The binder covers a largely helical surface of a bacterial DUF3820 family protein, where hydrophobic side chains lie among polar and charged ones, beside a short loop.

The target sequence is: MQQPNPEILKELVIAQMPFGKYKGRILCDLPAYYLEWFAAKGFPEGKLGMQLATLYEIKTNGLGEILEGLKKLR

The starting binder is an antibody Fv: VH: QVQLQESGPGLVKPSETLSLTCTVSGFSISKKFWHWVRQAPGKGLEWLGVIQSPKYKQYNTPFTSRLTISVDTSKNQFSLKLSSVTAADTAVYYCARRYKLALQHWGQGTLVTVSS VL: EIVLTQSPDFQSVTPKEKVTITCRASQSILKLLHWYQQKPDQSPKLLIKHAKTLHSGIPSRFSGSGSGTDFTLTINSLEAEDAATYYCQQALILYVTFGQGTKLEIK

Predicted complex (target, then binder):
Amino acid sequence: MQQPNPEILKELVIAQMPFGKYKGRILCDLPAYYLEWFAAKGFPEGKLGMQLATLYEIKTNGLGEILEGLKKLR
Amino acid sequence: QVQLQESGPGLVKPSETLSLTCTVSGFSISKKFWHWVRQAPGKGLEWLGVIQSPKYKQYNTPFTSRLTISVDTSKNQFSLKLSSVTAADTAVYYCARRYKLALQHWGQGTLVTVSS
Amino acid sequence: EIVLTQSPDFQSVTPKEKVTITCRASQSILKLLHWYQQKPDQSPKLLIKHAKTLHSGIPSRFSGSGSGTDFTLTINSLEAEDAATYYCQQALILYVTFGQGTKLEIK
């Protein structure tokens, strides 16, 4: 199994949600309540799950400046 | 206030399975990120893995074939099993809770010695 | 993989002096770096989160700085109780990486 790739973090501000209610929306723009639903149900396996779990922690802990920093790297 | 306590055997024979439990009090284990970290005598901190749910776990690469982390929400506990141990697995094992991207709450640690 | 390299590995220090410990990341981790203190026979204790934010209860003589790849932990006016091993940790991903540690001893 591959270790997490730092590119996963940069993708938070460019990758799109591949399915569900918010299919097509940029991951960092997913609403916090949707991320909380995943947290209660369990995050998906793999890269998407890691991205959603990271966004969940950022958005639910008031760490929005992290996302602003990532957006500047685009 | 969150408290974490490691428990399990302090002595394990080579080739057997090391098994530890972390009991969490003051907090529900659900929806949180729970980590195992170890430290060999005189050495630095070594991350073992994280669990959030039965479907979401991640292990440090060297341990992927030997390590299992699991959660039991009914007992408010999470656990560690490390198979096929050797003397190199002798360490103090810590459980920890991740909050705001940092490991803010740590157990006191438990020494596990691997010896005949 | 993100590698964190601390410097120095060991330093013998005199009380009241200013002490600087560095952590260098193999690639940018923005400001998502944490510092921990560990005294002998104790669990690690969070000192600083997100490069510069003091954790609750940590004395103001501790400070952190840096972003990107180069980070510094500073102890202004060292006290004897600060003799410990210090670790940096990257926080950008759920996969955790620690620096190798910096041990401070009192002369």

H: and L: mark the binder's heavy and light chains, and unprefixed residues belong to the target. Numbering runs sequentially along each chain, without an antibody numbering scheme. Every structure and outcome here comes from computation, and none from measurement. Each mutant is made from the running best, initially the starting binder, and compared with it.

## Mutant 1: L:I93L

L:I93, in CDR-L3, rests against P4 and L9. Would a leucine here bind the target better or worse?

Prediction: Neither, it's about the same. The leucine meets I8, M50 and T54 instead, apparently trading one set of contacts for another of similar worth. The starting binder stays.

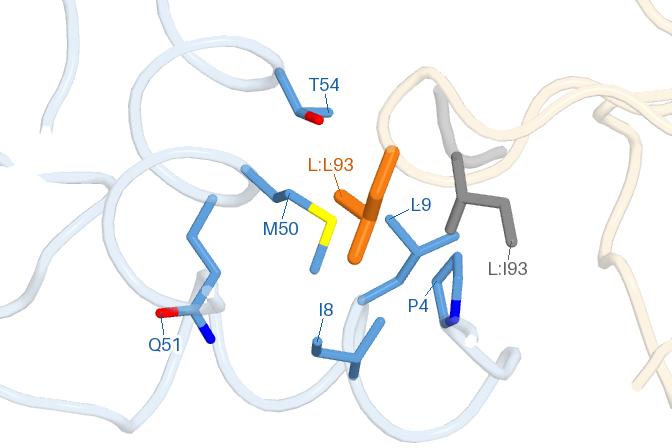
L:I93L is shown near P4, I8, L9, M50 and T54, with the old side chain gray, the new one orange and target residues blue. Each close-up shows one of several predicted models, with close polar atoms joined by dashes; the text goes by what most predictions agree on, which may be fewer bonds.

## Mutant 2: H:Y99V and L:I93L

H:Y99, in CDR-H3, only grazes N61, while L:I93 lies against P4 and L9. Does pairing H:Y99V with L:I93L make a better binder?

Prediction: No, it's much the same, and neither mutation is kept. The leucine repeats its shift, the valine has no lasting target contact, and the H:L101 backbone gains a hydrogen bond to E57. The tyrosine ring probably contributes little.

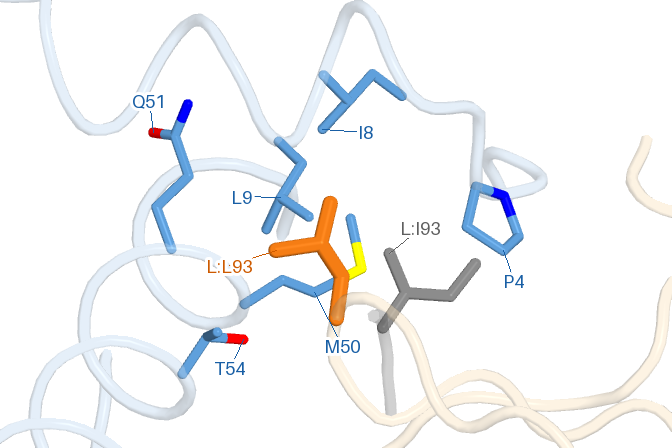
L:I93L is shown with P4, I8, L9, M50 and T54.

## Mutant 3: H:K55R and H:Y56F

In CDR-H2, H:K55 brushes F43 and E45, and H:Y56 sits against F43, G49 and M50. How would you describe the impact of H:K55R with H:Y56F?

Prediction: Positive, most likely, and this becomes the running best. The arginine hydrogen-bonds to the backbone of G42 and F43. The phenylalanine keeps the tyrosine's partners and adds A53, while L:L94 picks up M50. Dropping a hydroxyl plausibly suits this nonpolar patch, and arginine offers the loop several hydrogen-bond donors, but neither mutation can be credited alone.

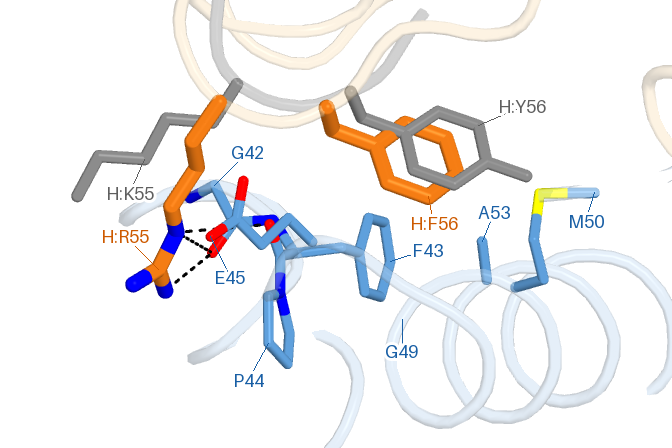
H:K55R and H:Y56F are shown with G42, F43, G49, M50 and A53.

## Mutant 4: H:Q52I and L:L94I

H:Q52, in CDR-H2, hydrogen-bonds to the A39 backbone and leans on F43. L:L94, in CDR-L3, touches M50. What is your call on isoleucine at both: keep, cut or indifferent?

Prediction: Indifferent; binding is flat, so the running best stands. The isoleucines still touch F43 and M50, but the bond to A39 goes, as do H:R55's bonds to the loop. New backbone hydrogen bonds, from H:K31 to Y56 and H:L101 to E57, may compensate.

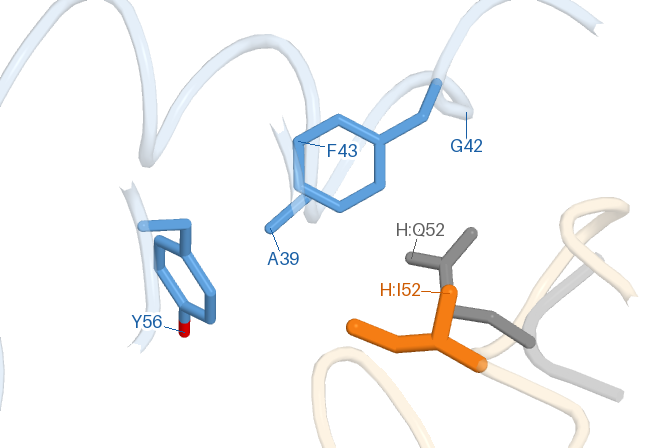
H:Q52I is shown with A39, G42, F43 and Y56.

## Mutant 5: H:L101F and L:I93R

H:L101, in CDR-H3, contacts E57 and L63, while L:I93 now only skims L9, M50 and T54. If you ordered the mutant with H:L101F and L:I93R, would it bind better or worse?

Prediction: Worse; binding drops, and both are discarded. The phenylalanine meets I58 and L63, with a backbone hydrogen bond to E57. The arginine hydrogen-bonds to the I8 backbone and forms a salt bridge with E11. Accommodating a large ring, or a charge among nonpolar residues, may cost more than these bonds return.

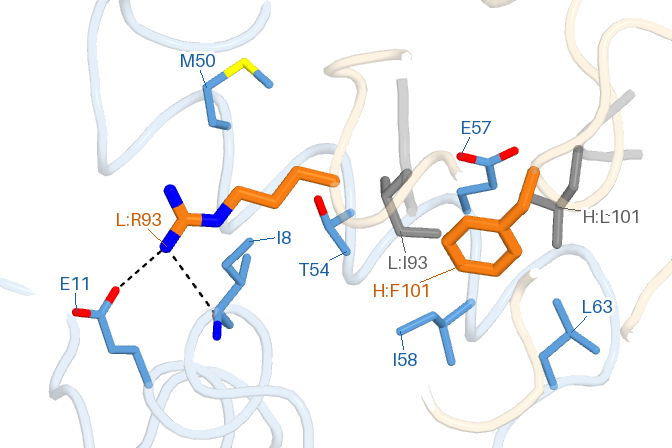
H:L101F and L:I93R are shown with I8, E11, E57, I58 and L63.

## Mutant 6: L:Q27V and L:Y95F

L:Q27, in CDR-L1, rests on P6, and L:Y95, in CDR-L3, on P4. Do the less polar valine and phenylalanine make a better binder?

Prediction: No, it's about the same, and neither is retained. The valine keeps P6, and the phenylalanine touches Q2, Q3, P4 and M50. Chain ends are often mobile, so extra contact with the target's N-terminus may be worth little.

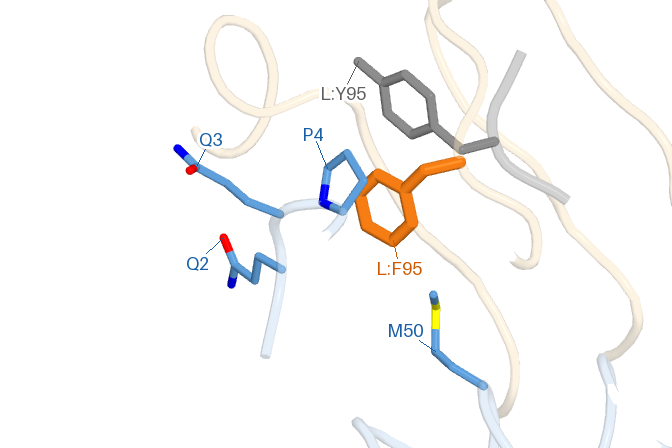
L:Y95F is shown with Q2, Q3, P4 and M50.

## Mutant 7: L:L92F and L:I93L

In CDR-L3, L:L92 lies against P6 and L9, and L:I93 lightly touches L9, M50 and T54. What impact would you expect from L:L92F with L:I93L?

Prediction: Negligible, most likely, leaving the running best unchanged. The phenylalanine adds P4 and N5, and the leucine settles against P4, I8, L9, M50 and T54, but L:L94 loses M50. The loop seems to redistribute its packing without net benefit.

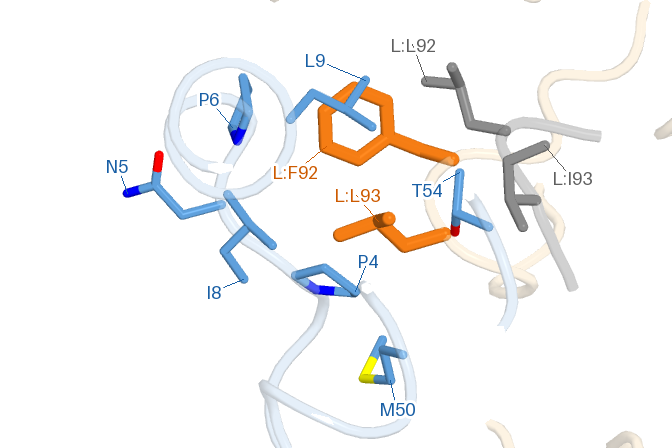
L:L92F and L:I93L are shown with P4, P6, I8, L9 and M50.

## Mutant 8: H:R55I and L:Y95F

H:R55 hydrogen-bonds to the backbone of G42 and F43, and L:Y95 touches P4. Is H:R55I with L:Y95F a keep, a cut or a matter of indifference?

Prediction: Indifferent; binding holds level, and the running best stays. The isoleucine simply rests on G42, the phenylalanine meets M1, Q2, P4 and M50, and H:Q58 gains M50. Either the arginine's bonds matter only modestly, or the new packing offsets their loss.

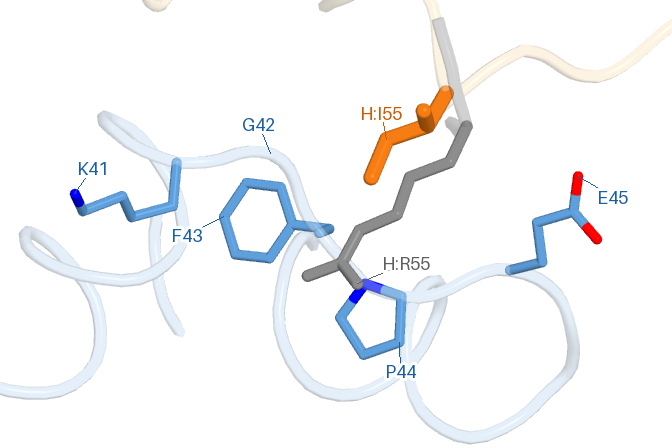
H:R55I is shown beside the target stretch from K41 to E45.

## Mutant 9: H:Q58N and L:L92D

H:Q58, in CDR-H2, makes glancing contact with Q2 and M50, while L:L92 covers P6 and L9. With H:Q58N and L:L92D, is binding better or worse?

Prediction: Far worse; binding drops sharply, and the pair is discarded. No reliable bound arrangement emerges, so there are no new contacts to read. A likely cause is aspartate's charge facing proline and leucine, which cannot replace the water it would shed, though the mutations are not separated here.

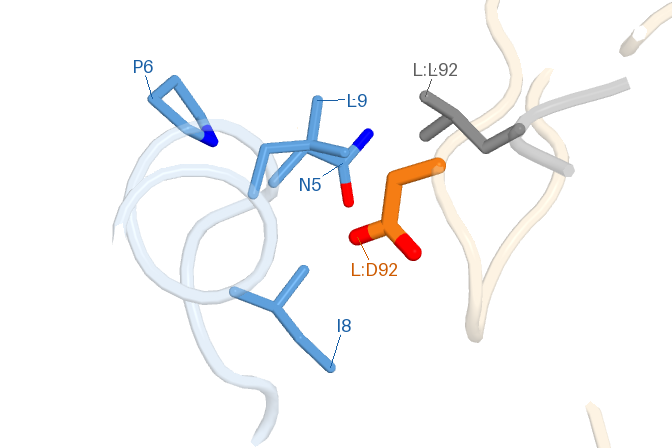
L:L92D is shown with N5, P6, I8 and L9.

## Mutant 10: L:V96A

L:V96, in CDR-L3, has no consistent contact with the target. Does trimming it to alanine make a better binder?

Prediction: No, it's essentially no different, so valine stays. The alanine also lacks a steady partner, although H:Q58 gains M50. This position probably contributes little directly.

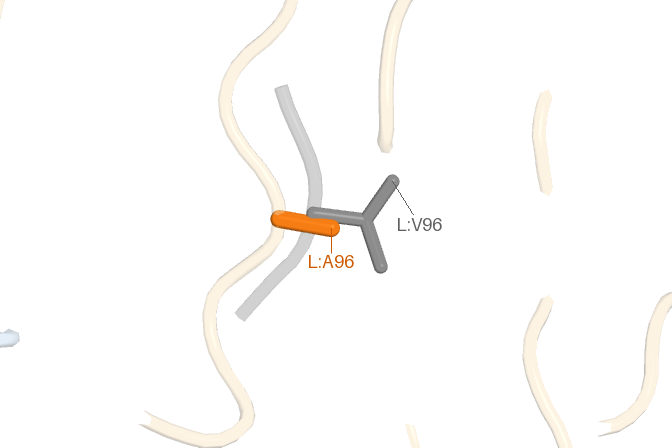
L:V96A is shown with no target residue near enough to draw.

## Mutant 11: H:Q52H

H:Q52 hydrogen-bonds to the A39 backbone and lies against F43. How would you describe the impact of histidine here?

Prediction: Negative, most likely, so glutamine stays. Histidine preserves both contacts, but H:R55 loses its bonds to G42 and F43. That loss alone is an incomplete explanation, since mutant 4 tolerates it. Perhaps the rigid ring fits less comfortably beside the loop.

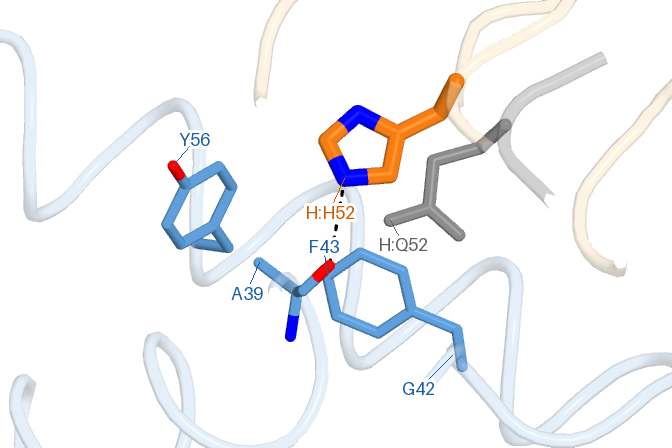
H:Q52H is shown with A39, G42, F43 and Y56.

## Mutant 12: H:K31M

H:K31, in CDR-H1, touches A40 near the end of a target helix. What is your call on methionine: keep, cut or indifferent?

Prediction: Keep; binding improves greatly, making this the running best. Methionine lies against both A40 and K41. Elsewhere, H:Q58 gains M50 and H:L101 gains N61, while H:F33 loses Y56. A long, neutral side chain plausibly packs along K41 without the repulsion a lysine would feel.

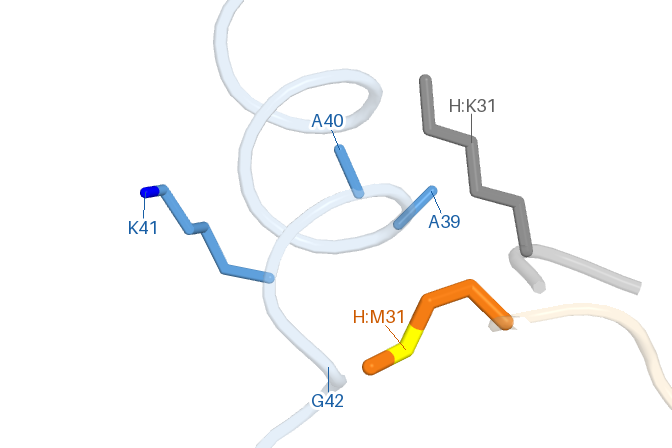
H:K31M is shown with A39, A40, K41 and G42.

## Mutant 13: H:L101F

H:L101 now sits against E57 and N61. If you ordered H:L101F alone, would it bind better or worse than the running best?

Prediction: Worse; binding drops, and leucine stays. The ring touches E57, I58 and L63 but leaves N61, and a new salt bridge between L:K31 and E65 does not rescue it. Both mutants with this phenylalanine fare worse, suggesting the site prefers leucine's smaller shape.

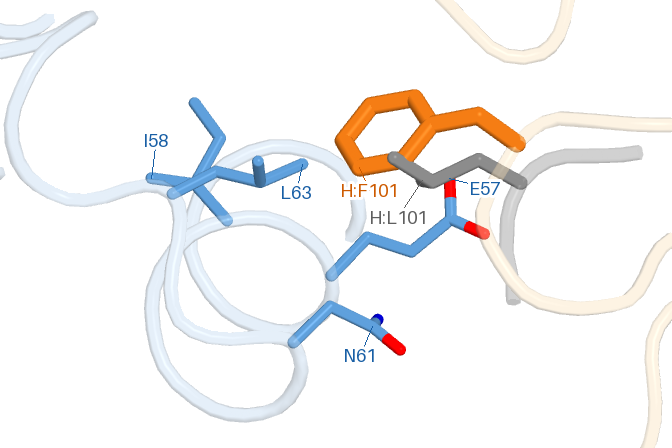
H:L101F is shown with E57, I58, N61 and L63.

## Mutant 14: L:I93L

In the running best, L:I93 rests on I8. Does leucine make a better binder in this setting?

Prediction: No, a worse one, so it is dropped. Leucine reaches I8, M50 and T54, and L:H50 gains L63, but H:L101 loses N61 and L:L92 loses P6. A swap that is neutral in the starting binder now seems to disturb useful packing elsewhere.

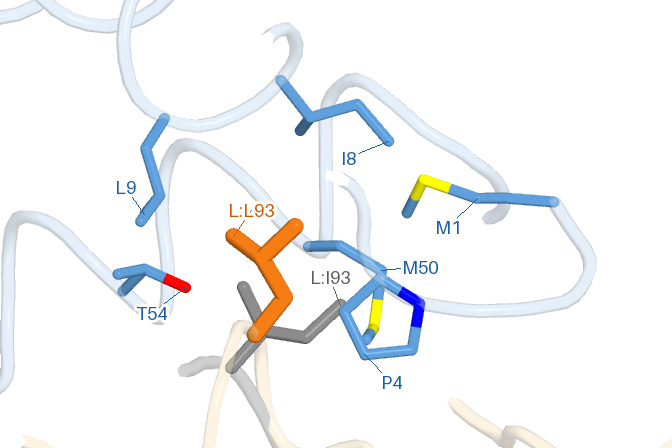
L:I93L is shown with P4, I8, L9, M50 and T54.

## Mutant 15: H:Q58N and L:I93L

H:Q58 contacts M50, and L:I93 contacts I8. What is the impact of combining H:Q58N with L:I93L?

Prediction: Negative, most likely, and neither is kept. Asparagine retains M50, and leucine spreads over P4, I8, L9, M50 and T54. The light chain also gains contacts with L63, E65 and L70, yet H:L101 again loses N61 and L:L92 loses P6. The resemblance to mutant 14 points toward the leucine.

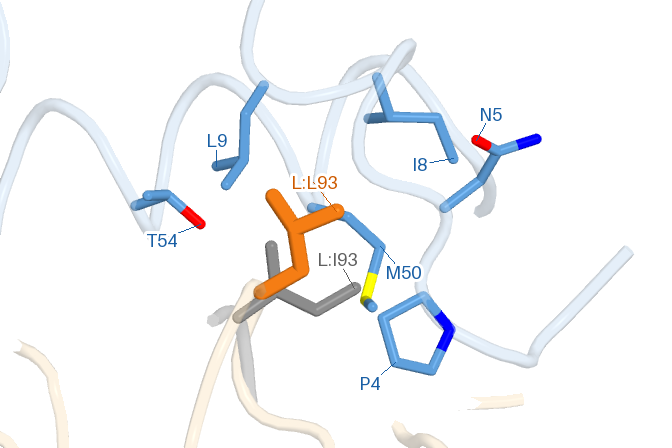
L:I93L is shown with P4, N5, I8, L9, M50 and T54.

## Mutant 16: H:Q58N and L:L30F

L:L30, in CDR-L1, leans on I66, and H:Q58 on M50. What is your call on H:Q58N with L:L30F: keep, cut or indifferent?

Prediction: Indifferent; binding is flat, and the running best stands. The phenylalanine spans L9, I66 and L70, while asparagine keeps M50 and hydrogen-bonds to the Q2 backbone. L:L92 loses P6, perhaps offsetting these gains. Tolerance of the asparagine here strengthens the suspicion that L:L92D drives the drop in mutant 9.

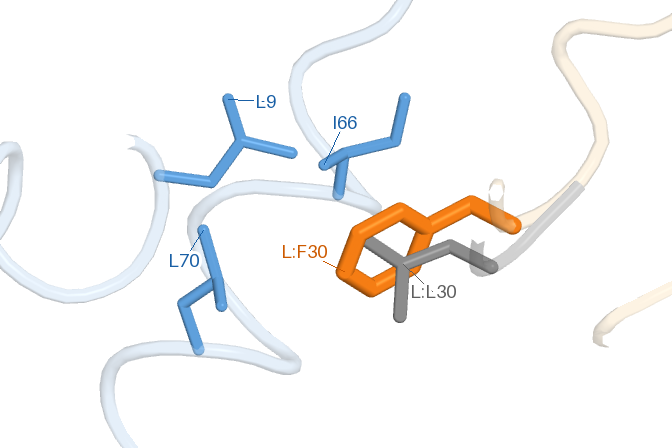
L:L30F is shown with L9, I66 and L70.

## Mutant 17: H:M31L

H:M31 lies along A40 and K41. Would leucine, also neutral and hydrophobic, bind better or worse?

Prediction: Worse; binding drops, so methionine stays. Leucine keeps A40 but misses K41, and H:L101 loses N61, although L:K31 gains a salt bridge to E65. Lacking a charge appears to be only part of methionine's advantage, with its flexible, unbranched reach probably mattering too.

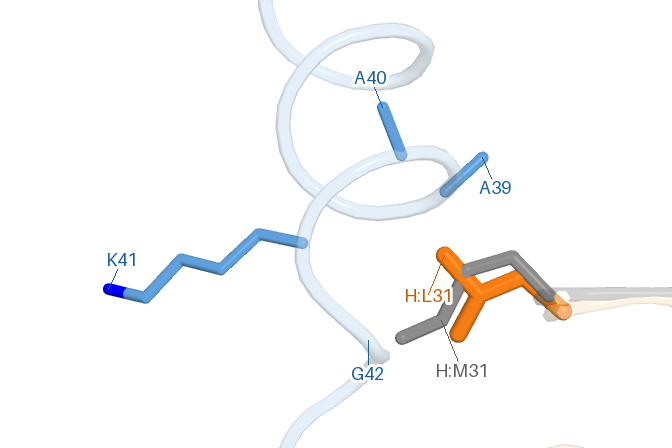
H:M31L is shown with A39, A40, K41 and G42.

## What the target wants

The overall best carries H:K31M, H:K55R and H:Y56F. Its interface is modelled with confidence, and it is predicted to bind far better than the starting binder.

Its sequence is: VH: QVQLQESGPGLVKPSETLSLTCTVSGFSISMKFWHWVRQAPGKGLEWLGVIQSPRFKQYNTPFTSRLTISVDTSKNQFSLKLSSVTAADTAVYYCARRYKLALQHWGQGTLVTVSS VL: EIVLTQSPDFQSVTPKEKVTITCRASQSILKLLHWYQQKPDQSPKLLIKHAKTLHSGIPSRFSGSGSGTDFTLTINSLEAEDAATYYCQQALILYVTFGQGTKLEIK

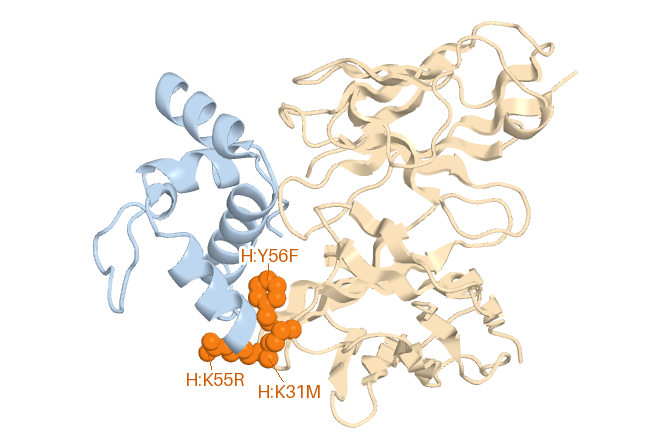
The whole final complex is shown with the target pale blue, the binder pale orange and the side chains from H:K31M, H:K55R and H:Y56F as orange spheres.

The predictions favor a long, flexible, neutral side chain against A40 and K41, as H:M31 supplies. They favor aromatic packing around F43 and A53, from H:F33 and H:F56, alongside hydrogen bonds from H:Q52 and H:R55 to the backbone at A39, G42 and F43. The gain from H:R55 and H:F56 belongs to the pair, and some mutants lose those bonds without a net cost.

Beside the salt bridge from H:R98 to E57, they favor the moderate size of H:L101, whose contact with N61 disappears in every worse mutant of the final design. On the light chain, they favor retaining the hydrophobic L:L92 against P6 and L9, with L:I93 against I8.

The changes to avoid, on these predictions, are phenylalanine for H:L101, histidine for H:Q52, leucine for H:M31 or for L:I93 in the final design, and probably charge in place of L:L92 or L:I93. Extra contacts with the N-terminus, E65 or L70 bring no predicted gain in these mutants, so a side chain's fit appears to matter more than how much it touches.